# Side-chain choices in a minibinder against a MafI family immunity protein

The binder covers a patch of its target, a MafI family immunity protein, where helices bearing charged and nonpolar side chains adjoin loops and the end of the chain. The 93-residue minibinder meets this surface with its third and fourth helices and the loop between them.

Target sequence: MREALETGLDEQLSCLLRVGADIQAVRDVLVAYRDKGFCAEAVYKHLASLRPGASEELEDRILEAMDIASGFCSAGSRVWDVVQ

Starting binder sequence: GLEEVANLILAAESREELRSVLVEQFFSLSKRDQFKVKEALRIWAIERKLKPEAKDGDYPGVPNPEAVEVMIQLVMVMSPEDRERVRRAILGV

This is the structural model for those sequences.
């Protein structure tokens, strides 16, 4: 079992990524992680743990979410204030 | 490919040169290769405790103009030693 952060959010995140949900919906889950006190690095590593075995399409969506978690995104899209 | 683009990025001597490489060549890489570059820069920035400012840039036709500004800020403050270290990280050597 890879590093679980919070069972409900972890399941919601993986579901949104698998079904190809709009990036705003994925971002809302990242906000929920932040609001529960998880740091950007923990969420980034959790997302990275989903990459093995992912299809090319799923991996692209995981990488997009990792951009948000790492701050390689617009200021309006940032969830955490710093690259961590 | 990835090696050529990474070398151009890390050899850039000005913001304008770097912007040109990013706009014209970086986004032609696969998303996976783009991420290798971004990940190496992110790791380096964390080691240096740098906090690049995401700014909206005027980059028509590019998918993620804010990533361009972040990458420019990081590369422009790298020493030649740091650039070589990051190049090796991107290429896995």
């Amino acid at each position: 079992m890879r590093e679980a952060l919070e069972t409900g959010l972890d399941e919601q995140l993986s579901c949104l990524l698998r079904v190809g949900a709009d990036i705003q919906a994925v971002r809302d889950v990242l906000v929920a992680y932040r609001d529960k006190g998880f740091c950007a690095e923990a969420v980034y590593k959790h997302l990275a743990s989903l990459r093995p075995g992912a299809s090319e399409e799923l991996e692209d969506r995981i990488l997009e979410a990792m951009d948000i978690a790492s701050g390689f995104c617009s200021a309006g899209s940032r969830v955490w204030d710093v690259v961590q | 490919g990835l090696e050529e683009v990474a070398n151009l990025i890390l050899a850039a001597e000005s913001r304008e040169e770097l912007r040109s490489v990013l706009v014209e060549q970086f986004f032609s890489l696969s998303k996976r290769d783009q991420f290798k570059v971004k990940e190496a820069l992110r790791i380096w920035a964390i080691e240096r405790k740098l906090k690049p400012e995401a700014k909206d840039g005027d980059y028509p036709g590019v998918p993620n103009p804010e990533a361009v500004e972040v990458m420019i800020q990081l590369v422009m403050v790298m020493s030649p030693e740091d650039r070589e270290r990051v190049r090796r990280a991107i290429l896995g050597v």

All structures and effects on binding here are computed, not measured, and reflect how a structure prediction model judges the interface. Each step makes one binder mutation in the best design so far and is compared with that design.

1. Phe35→His changes a helix 3 residue that rests against target Tyr44, Leu63 and Met66. Is predicted binding better, worse or tied? Prediction: Better. His35 keeps the Leu63 contact and forms a hydrogen bond with target Arg51. A compact polar ring probably suits this border between nonpolar and charged surface. The mutation is carried forward.

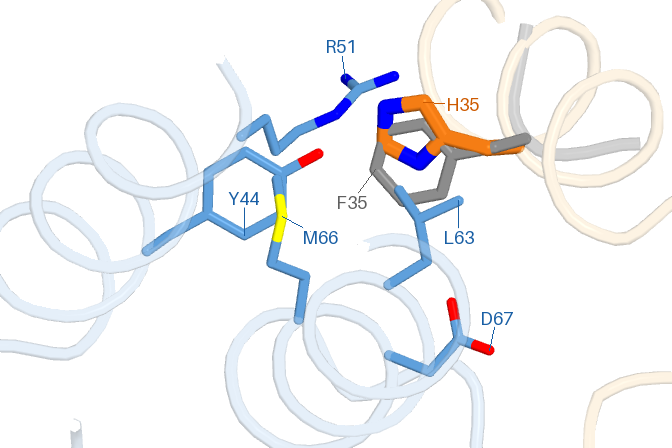
Phe35→His, with the old side chain in gray, the new in orange, and target Tyr44, Arg51, Leu63, Met66 and Asp67 in blue. Each close-up shows one of several predicted models, with close polar atoms joined by dashes; only those that persist from model to model count as bonds in the text.

2. Glu39→Lys reverses the charge of a helix 3 residue that hydrogen-bonds to target Tyr44. Is the binder expected to bind better? Prediction: No, worse. Lys39 finds no lasting partner on the target, likely because lysine cannot replace glutamate as a hydrogen-bond acceptor. Glu39 stays.

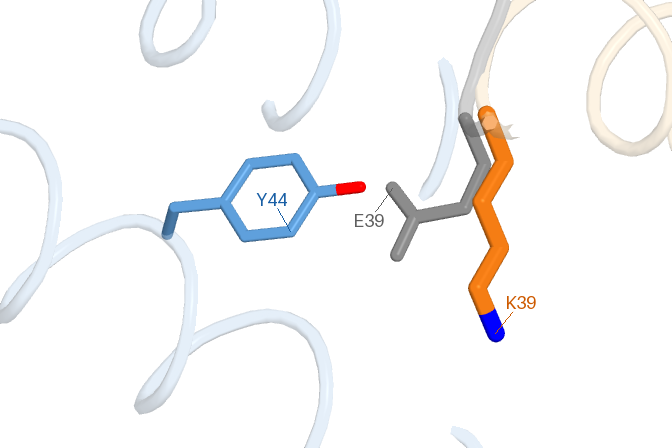
Glu39→Lys beside target Tyr44.

3. Arg32→Tyr replaces a helix 3 residue that forms a salt bridge with target Glu59 but lies near the like-charged target Arg51. Would this variant be preferred? Prediction: No, the best design so far is expected to bind better. Tyr32 only grazes target Arg51, Glu59 and Leu63. Losing the salt bridge apparently outweighs any relief from repulsion.

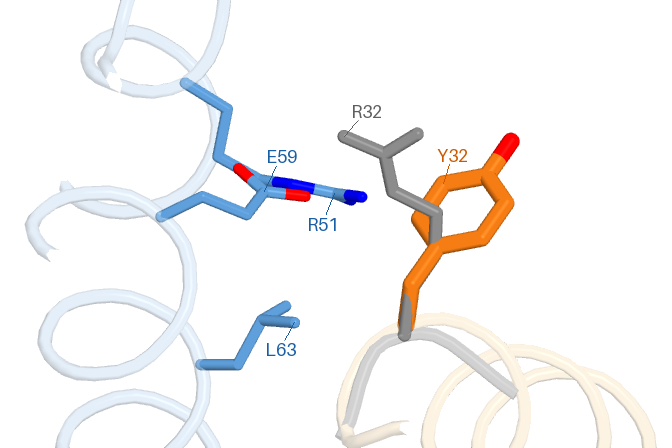
Arg32→Tyr with target Arg51, Glu59 and Leu63.

4. Arg42→Pro alters a helix 3 residue lying against target Tyr44. Is modelled binding stronger or weaker? Prediction: Weaker. The variant cannot be placed reliably on the target. Proline removes arginine's reach and charge and may also distort the helix, since it lacks a backbone amide hydrogen.

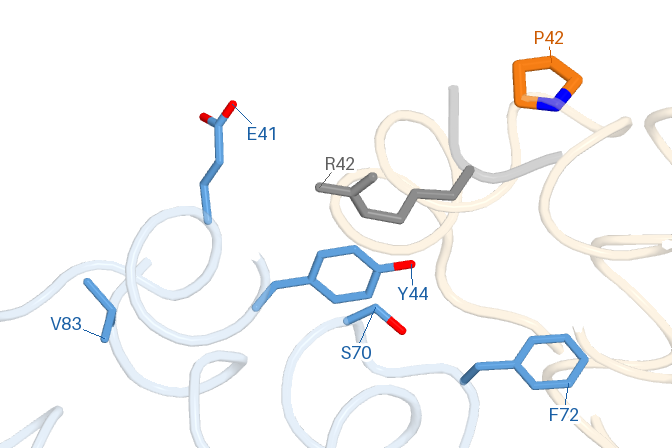
Arg42→Pro with target Glu41, Tyr44 and Phe72.

5. Val70→Leu enlarges a helix 4 residue that contacts target Phe72. Does the variant rate as better, worse or tied? Prediction: Better. Leu70 touches target Phe72 and Val83. Elsewhere, binder Arg42 gains packing and a hydrogen bond with target Gln84, while binder Ala54 leaves target Ala75. The larger nonpolar side chain plausibly fills the space beside Phe72 more fully. Leu70 is carried forward with His35.

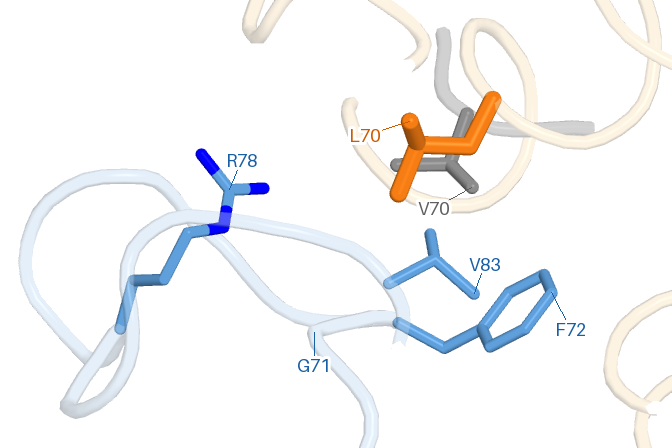
Val70→Leu with target Phe72 and Val83.

6. Arg42→Lys keeps the charge of a residue that now nestles against target Tyr44 and Gln84, hydrogen-bonding to the former and to the latter's backbone. Does predicted binding improve? Prediction: No, it is far worse. Lys42 contacts target Ser70 instead, and binder Glu39 and Pro52 lose their packing against target Tyr44 and Val83, respectively. Charge alone seems insufficient without arginine's flat, hydrogen-bonding guanidinium group.

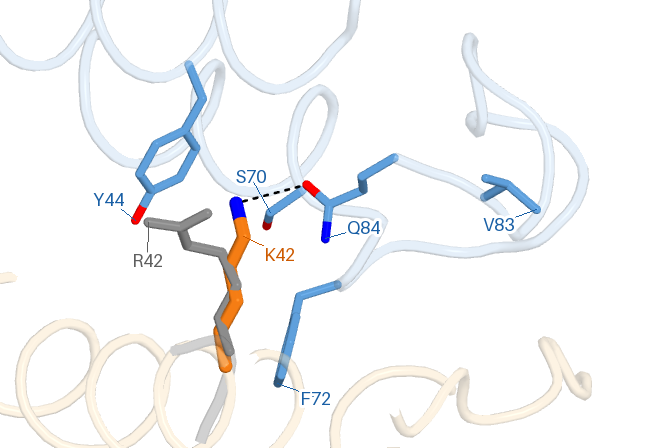
Arg42→Lys with target Tyr44, Ser70 and Gln84.

7. His35→Phe restores the starting residue where histidine bonds to target Arg51 and touches Leu63. Would it be favored now that binder Leu70 is present? Prediction: No, the histidine design is expected to bind better. Phe35 again meets target Tyr44, Leu63 and Met66, but the Arg51 bond disappears, as do other contacts, including binder Lys31 with target Asp60. Extra nonpolar contact seems a poor trade for that bond.

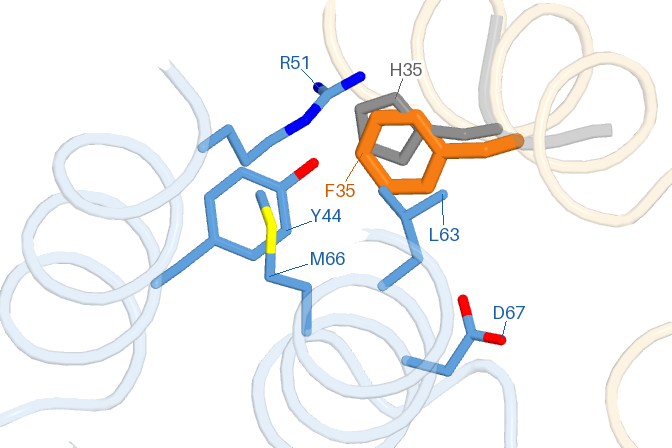
His35→Phe with target Tyr44, Arg51, Leu63 and Met66.

8. Arg42→Gly removes the side chain that meets target Tyr44 and Gln84. Which word fits the computed binding, stronger or weaker? Prediction: Much weaker. No dependable bound arrangement emerges. Glycine offers none of arginine's side-chain interactions, and its flexibility may also loosen helix 3.

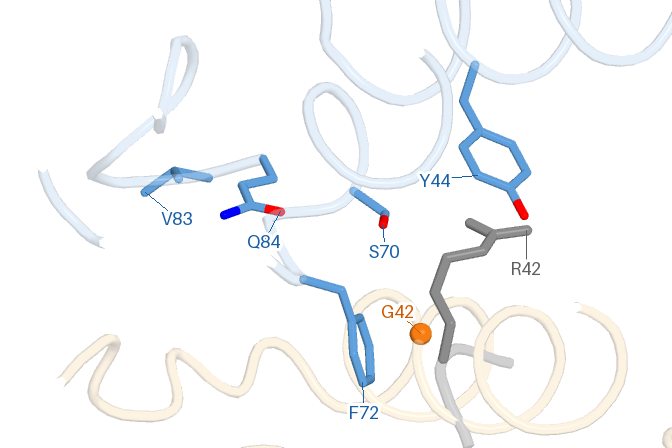
Arg42→Gly with target Tyr44, Phe72 and Gln84.

9. Ala54→Gly trims a loop residue that only brushes target Arg78. Is the result better, worse or a tie? Prediction: A tie. Gly54 makes a backbone hydrogen bond with Arg78, and binder Asp56 bonds to the backbone of target Ala75, among other shifts. Added loop flexibility may offset these gains. Ala54 stays.

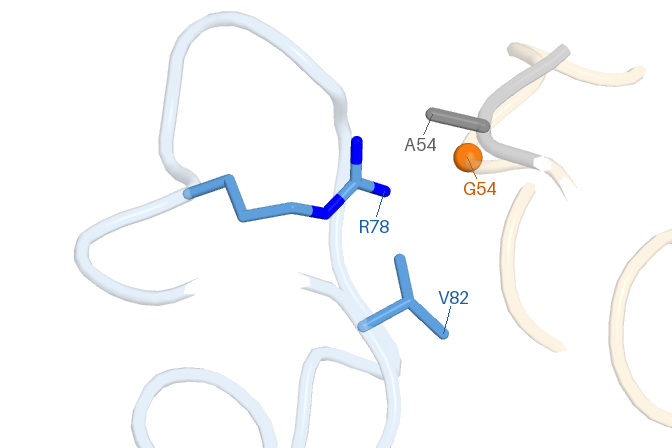
Ala54→Gly with target Arg78 and Val82.

10. Lys38→Leu puts a nonpolar side chain where helix 3 forms a salt bridge with target Asp67 and leans on Phe72. Does the binder bind better in the model? Prediction: No, far worse. Its position on the target becomes uncertain. A likely cause is that Asp67 loses its positive partner, a role leucine cannot fill.

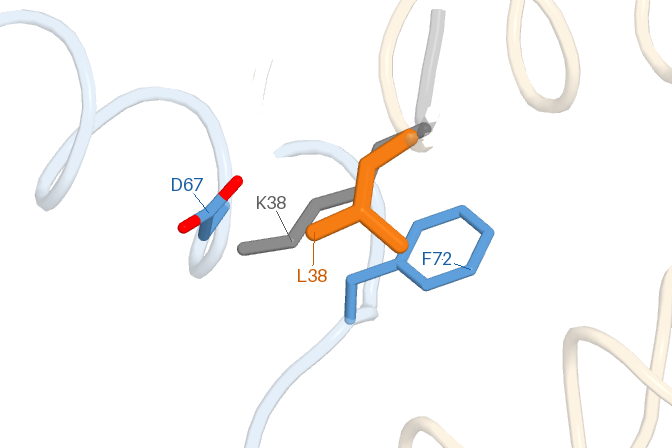
Lys38→Leu with target Asp67 and Phe72.

11. Glu39→Lys is now made in the design carrying Leu70, where the glutamate both hydrogen-bonds to and presses against target Tyr44. Would the variant be preferred here? Prediction: No, the best design so far is expected to bind far better. Lys39 hardly reaches Tyr44. The loss again suggests that this tyrosine needs an acceptor opposite it.

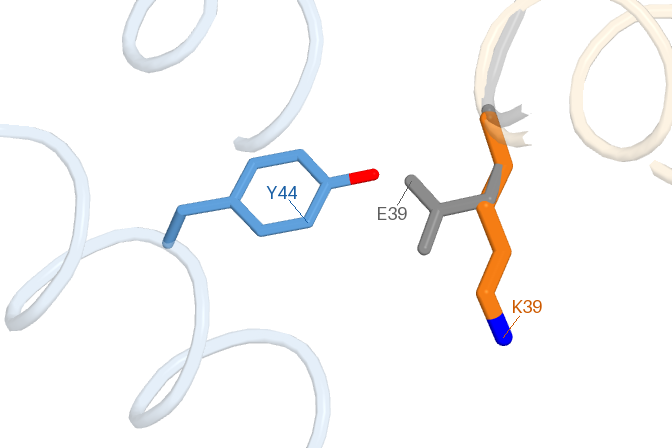
Glu39→Lys next to target Tyr44.

12. Leu70→Ile moves the branch point of the side chain touching target Phe72 and Val83. Is predicted binding stronger or weaker? Prediction: Neither; about equal. Ile70 keeps only Phe72, and binder Arg42 lets go of target Gln84. Nonpolar bulk beside Phe72 may therefore matter more than the Val83 or Gln84 contacts. Leu70 stays.

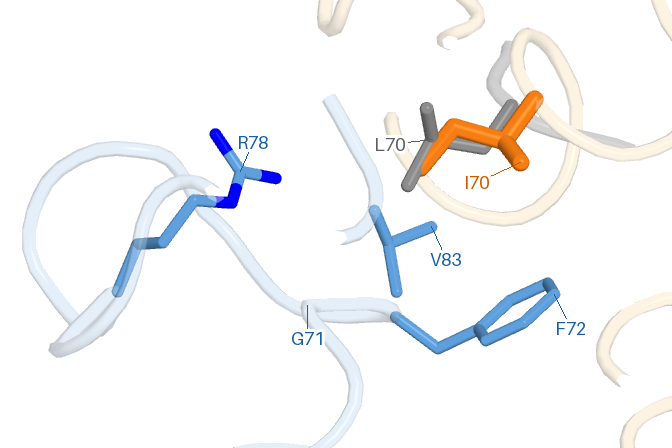
Leu70→Ile with target Phe72 and Val83.

13. Met71→Val shortens another helix 4 residue resting on target Phe72. Which label applies: better, worse or tie? Prediction: Tie. Val71 only skims the ring, while binder Lys31 gains a salt bridge with target Glu64. Either the changes balance or the methionine contact contributes little. Met71 stays.

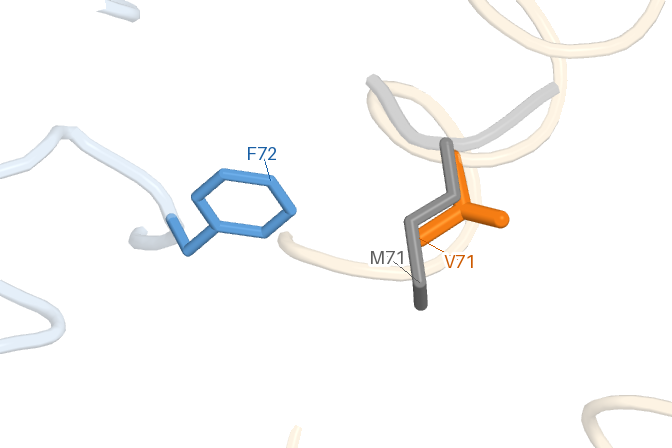
Met71→Val beside target Phe72.

14. His35→Trp enlarges the ring that bonds to target Arg51 and contacts Leu63. Is better binding expected? Prediction: No, far worse. The model yields no trustworthy placement of the binder. Tryptophan is probably too bulky here, and its ring nitrogen cannot accept a hydrogen bond from arginine as histidine's can.

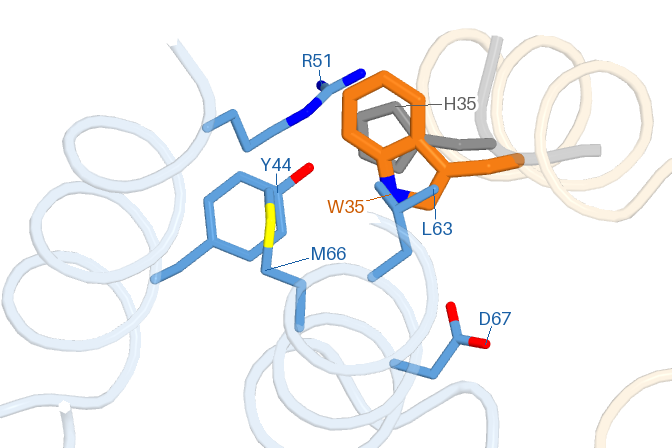
His35→Trp with target Tyr44, Arg51 and Leu63.

15. Lys38→Asn substitutes a short, neutral, polar residue for the lysine that pairs with target Asp67 and touches Phe72. Would this variant be favored? Prediction: No, the lysine design binds far better in the model. Asn38 keeps the Phe72 contact but loses the salt bridge, and new contacts, such as binder Leu41 with target Phe72, do not compensate. Together with the leucine result, this points to a need for a long, positive side chain.

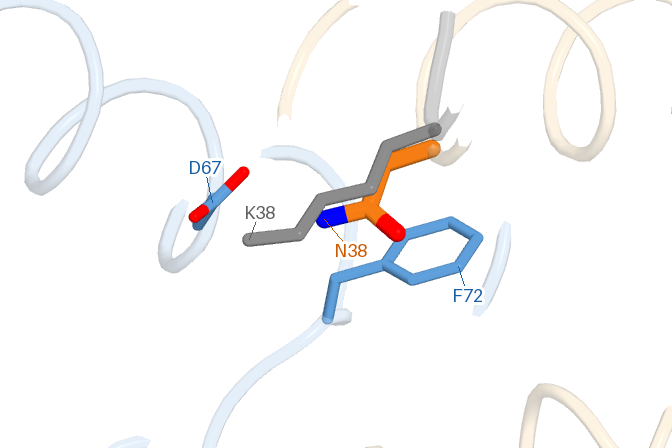
Lys38→Asn with target Asp67 and Phe72.

16. Ile46→Asn places a polar residue where helix 3 meets target Gln84. Is computed binding stronger or weaker? Prediction: Neither; about equal. Asn46 makes only glancing contact with target Glu41, and binder Arg42 stops packing against Gln84. Packing against the target's last residue appears to count for little. Ile46 stays.

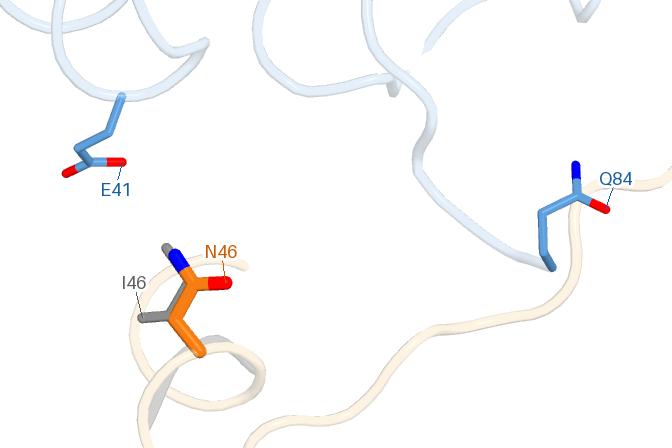
Ile46→Asn with target Glu41 and Gln84.

17. Ala54→Val adds bulk to the loop residue that lightly touches target Arg78. Is the variant better, worse or tied? Prediction: Tied. Val54 settles against Arg78, and binder Lys31 pairs with target Glu64, while binder Arg42 loses packing with target Gln84. With glycine also neutral, this position seems tolerant of modest size changes. Ala54 stays.

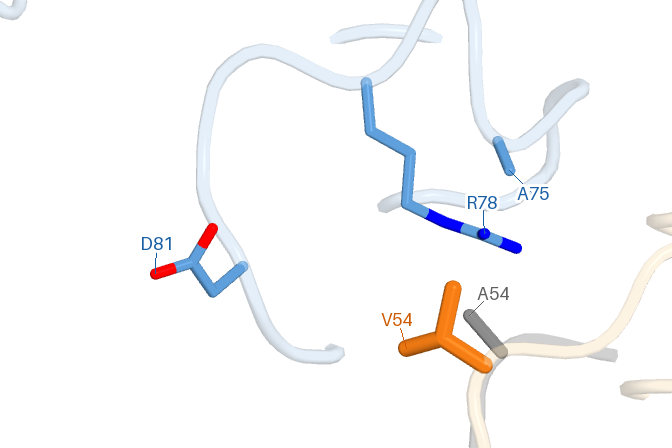
Ala54→Val with target Ala75, Arg78 and Asp81.

18. Glu66→Gly removes a helix 4 side chain that lies against target Ser74. Is the binder predicted to bind better? Prediction: Yes, far better. Gly66 scarcely touches target Cys73 and Ser74, but binder Ile46, Ala54 and Asp56 now pack against target Val83, Arg78 and Ser74, respectively. Binder Arg42 leaves target Gln84, and binder Glu39 loses its packing with target Tyr44. Removing a charged group with no salt-bridge partner on the target may let the binder's loop sit closer. Gly66 is carried forward.

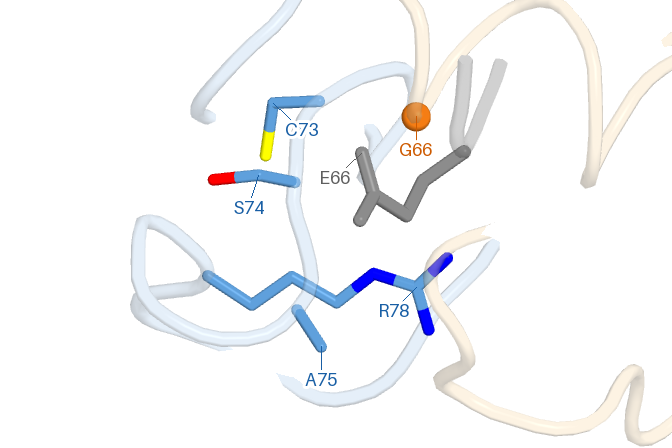
Glu66→Gly with target Cys73, Ser74, Ala75 and Arg78.

19. Arg42→Asn shortens a residue that now forms a salt bridge with target Glu41, hydrogen-bonds to Tyr44 and lies against Tyr44 and Phe72. Is modelled binding stronger or weaker? Prediction: Much weaker. Asn42 retains only Phe72, and binder Glu39 loses its hydrogen bond to target Tyr44. As with the other replacements here, the likely deficit is arginine's combination of reach and a broad, charged tip.

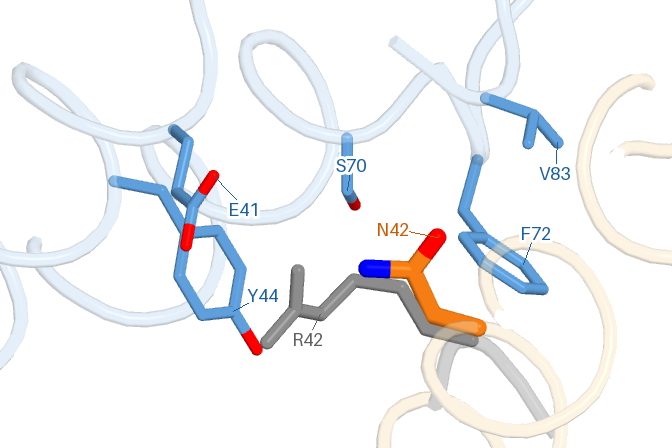
Arg42→Asn with target Glu41, Tyr44 and Phe72.

The best design overall carries Phe35→His, Val70→Leu and Glu66→Gly. It is predicted to bind far better than the starting design, and its interface is modelled with confidence.

Final binder sequence: GLEEVANLILAAESREELRSVLVEQFFSLSKRDQHKVKEALRIWAIERKLKPEAKDGDYPGVPNPGAVELMIQLVMVMSPEDRERVRRAILGV

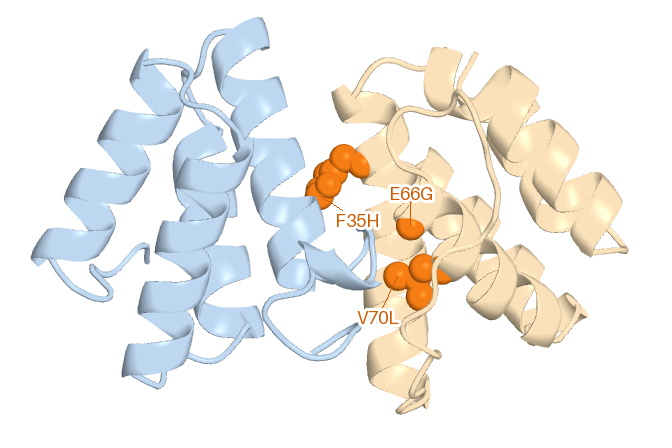
The final complex, with the target in pale blue, the binder in pale orange and the side chains that differ from the start as orange spheres.

Against this target, the predictions favor a binder whose helix 3 supplies well-matched polar partners: Arg32 for target Glu59, His35 for target Arg51, Lys38 for target Asp67, Glu39 for target Tyr44, and Arg42 for target Glu41 and Tyr44. On helix 4, they favor leucine or isoleucine at position 70 against target Phe72, and glycine over glutamate at position 66, facing target Ser74. Binder positions 46, 54 and 71 tolerate the substitutions tried.

In the binder, the predictions argue against phenylalanine and especially tryptophan at position 35, loss of the positive charge at 32 or 38, charge reversal at 39, and replacement of Arg42, even by lysine.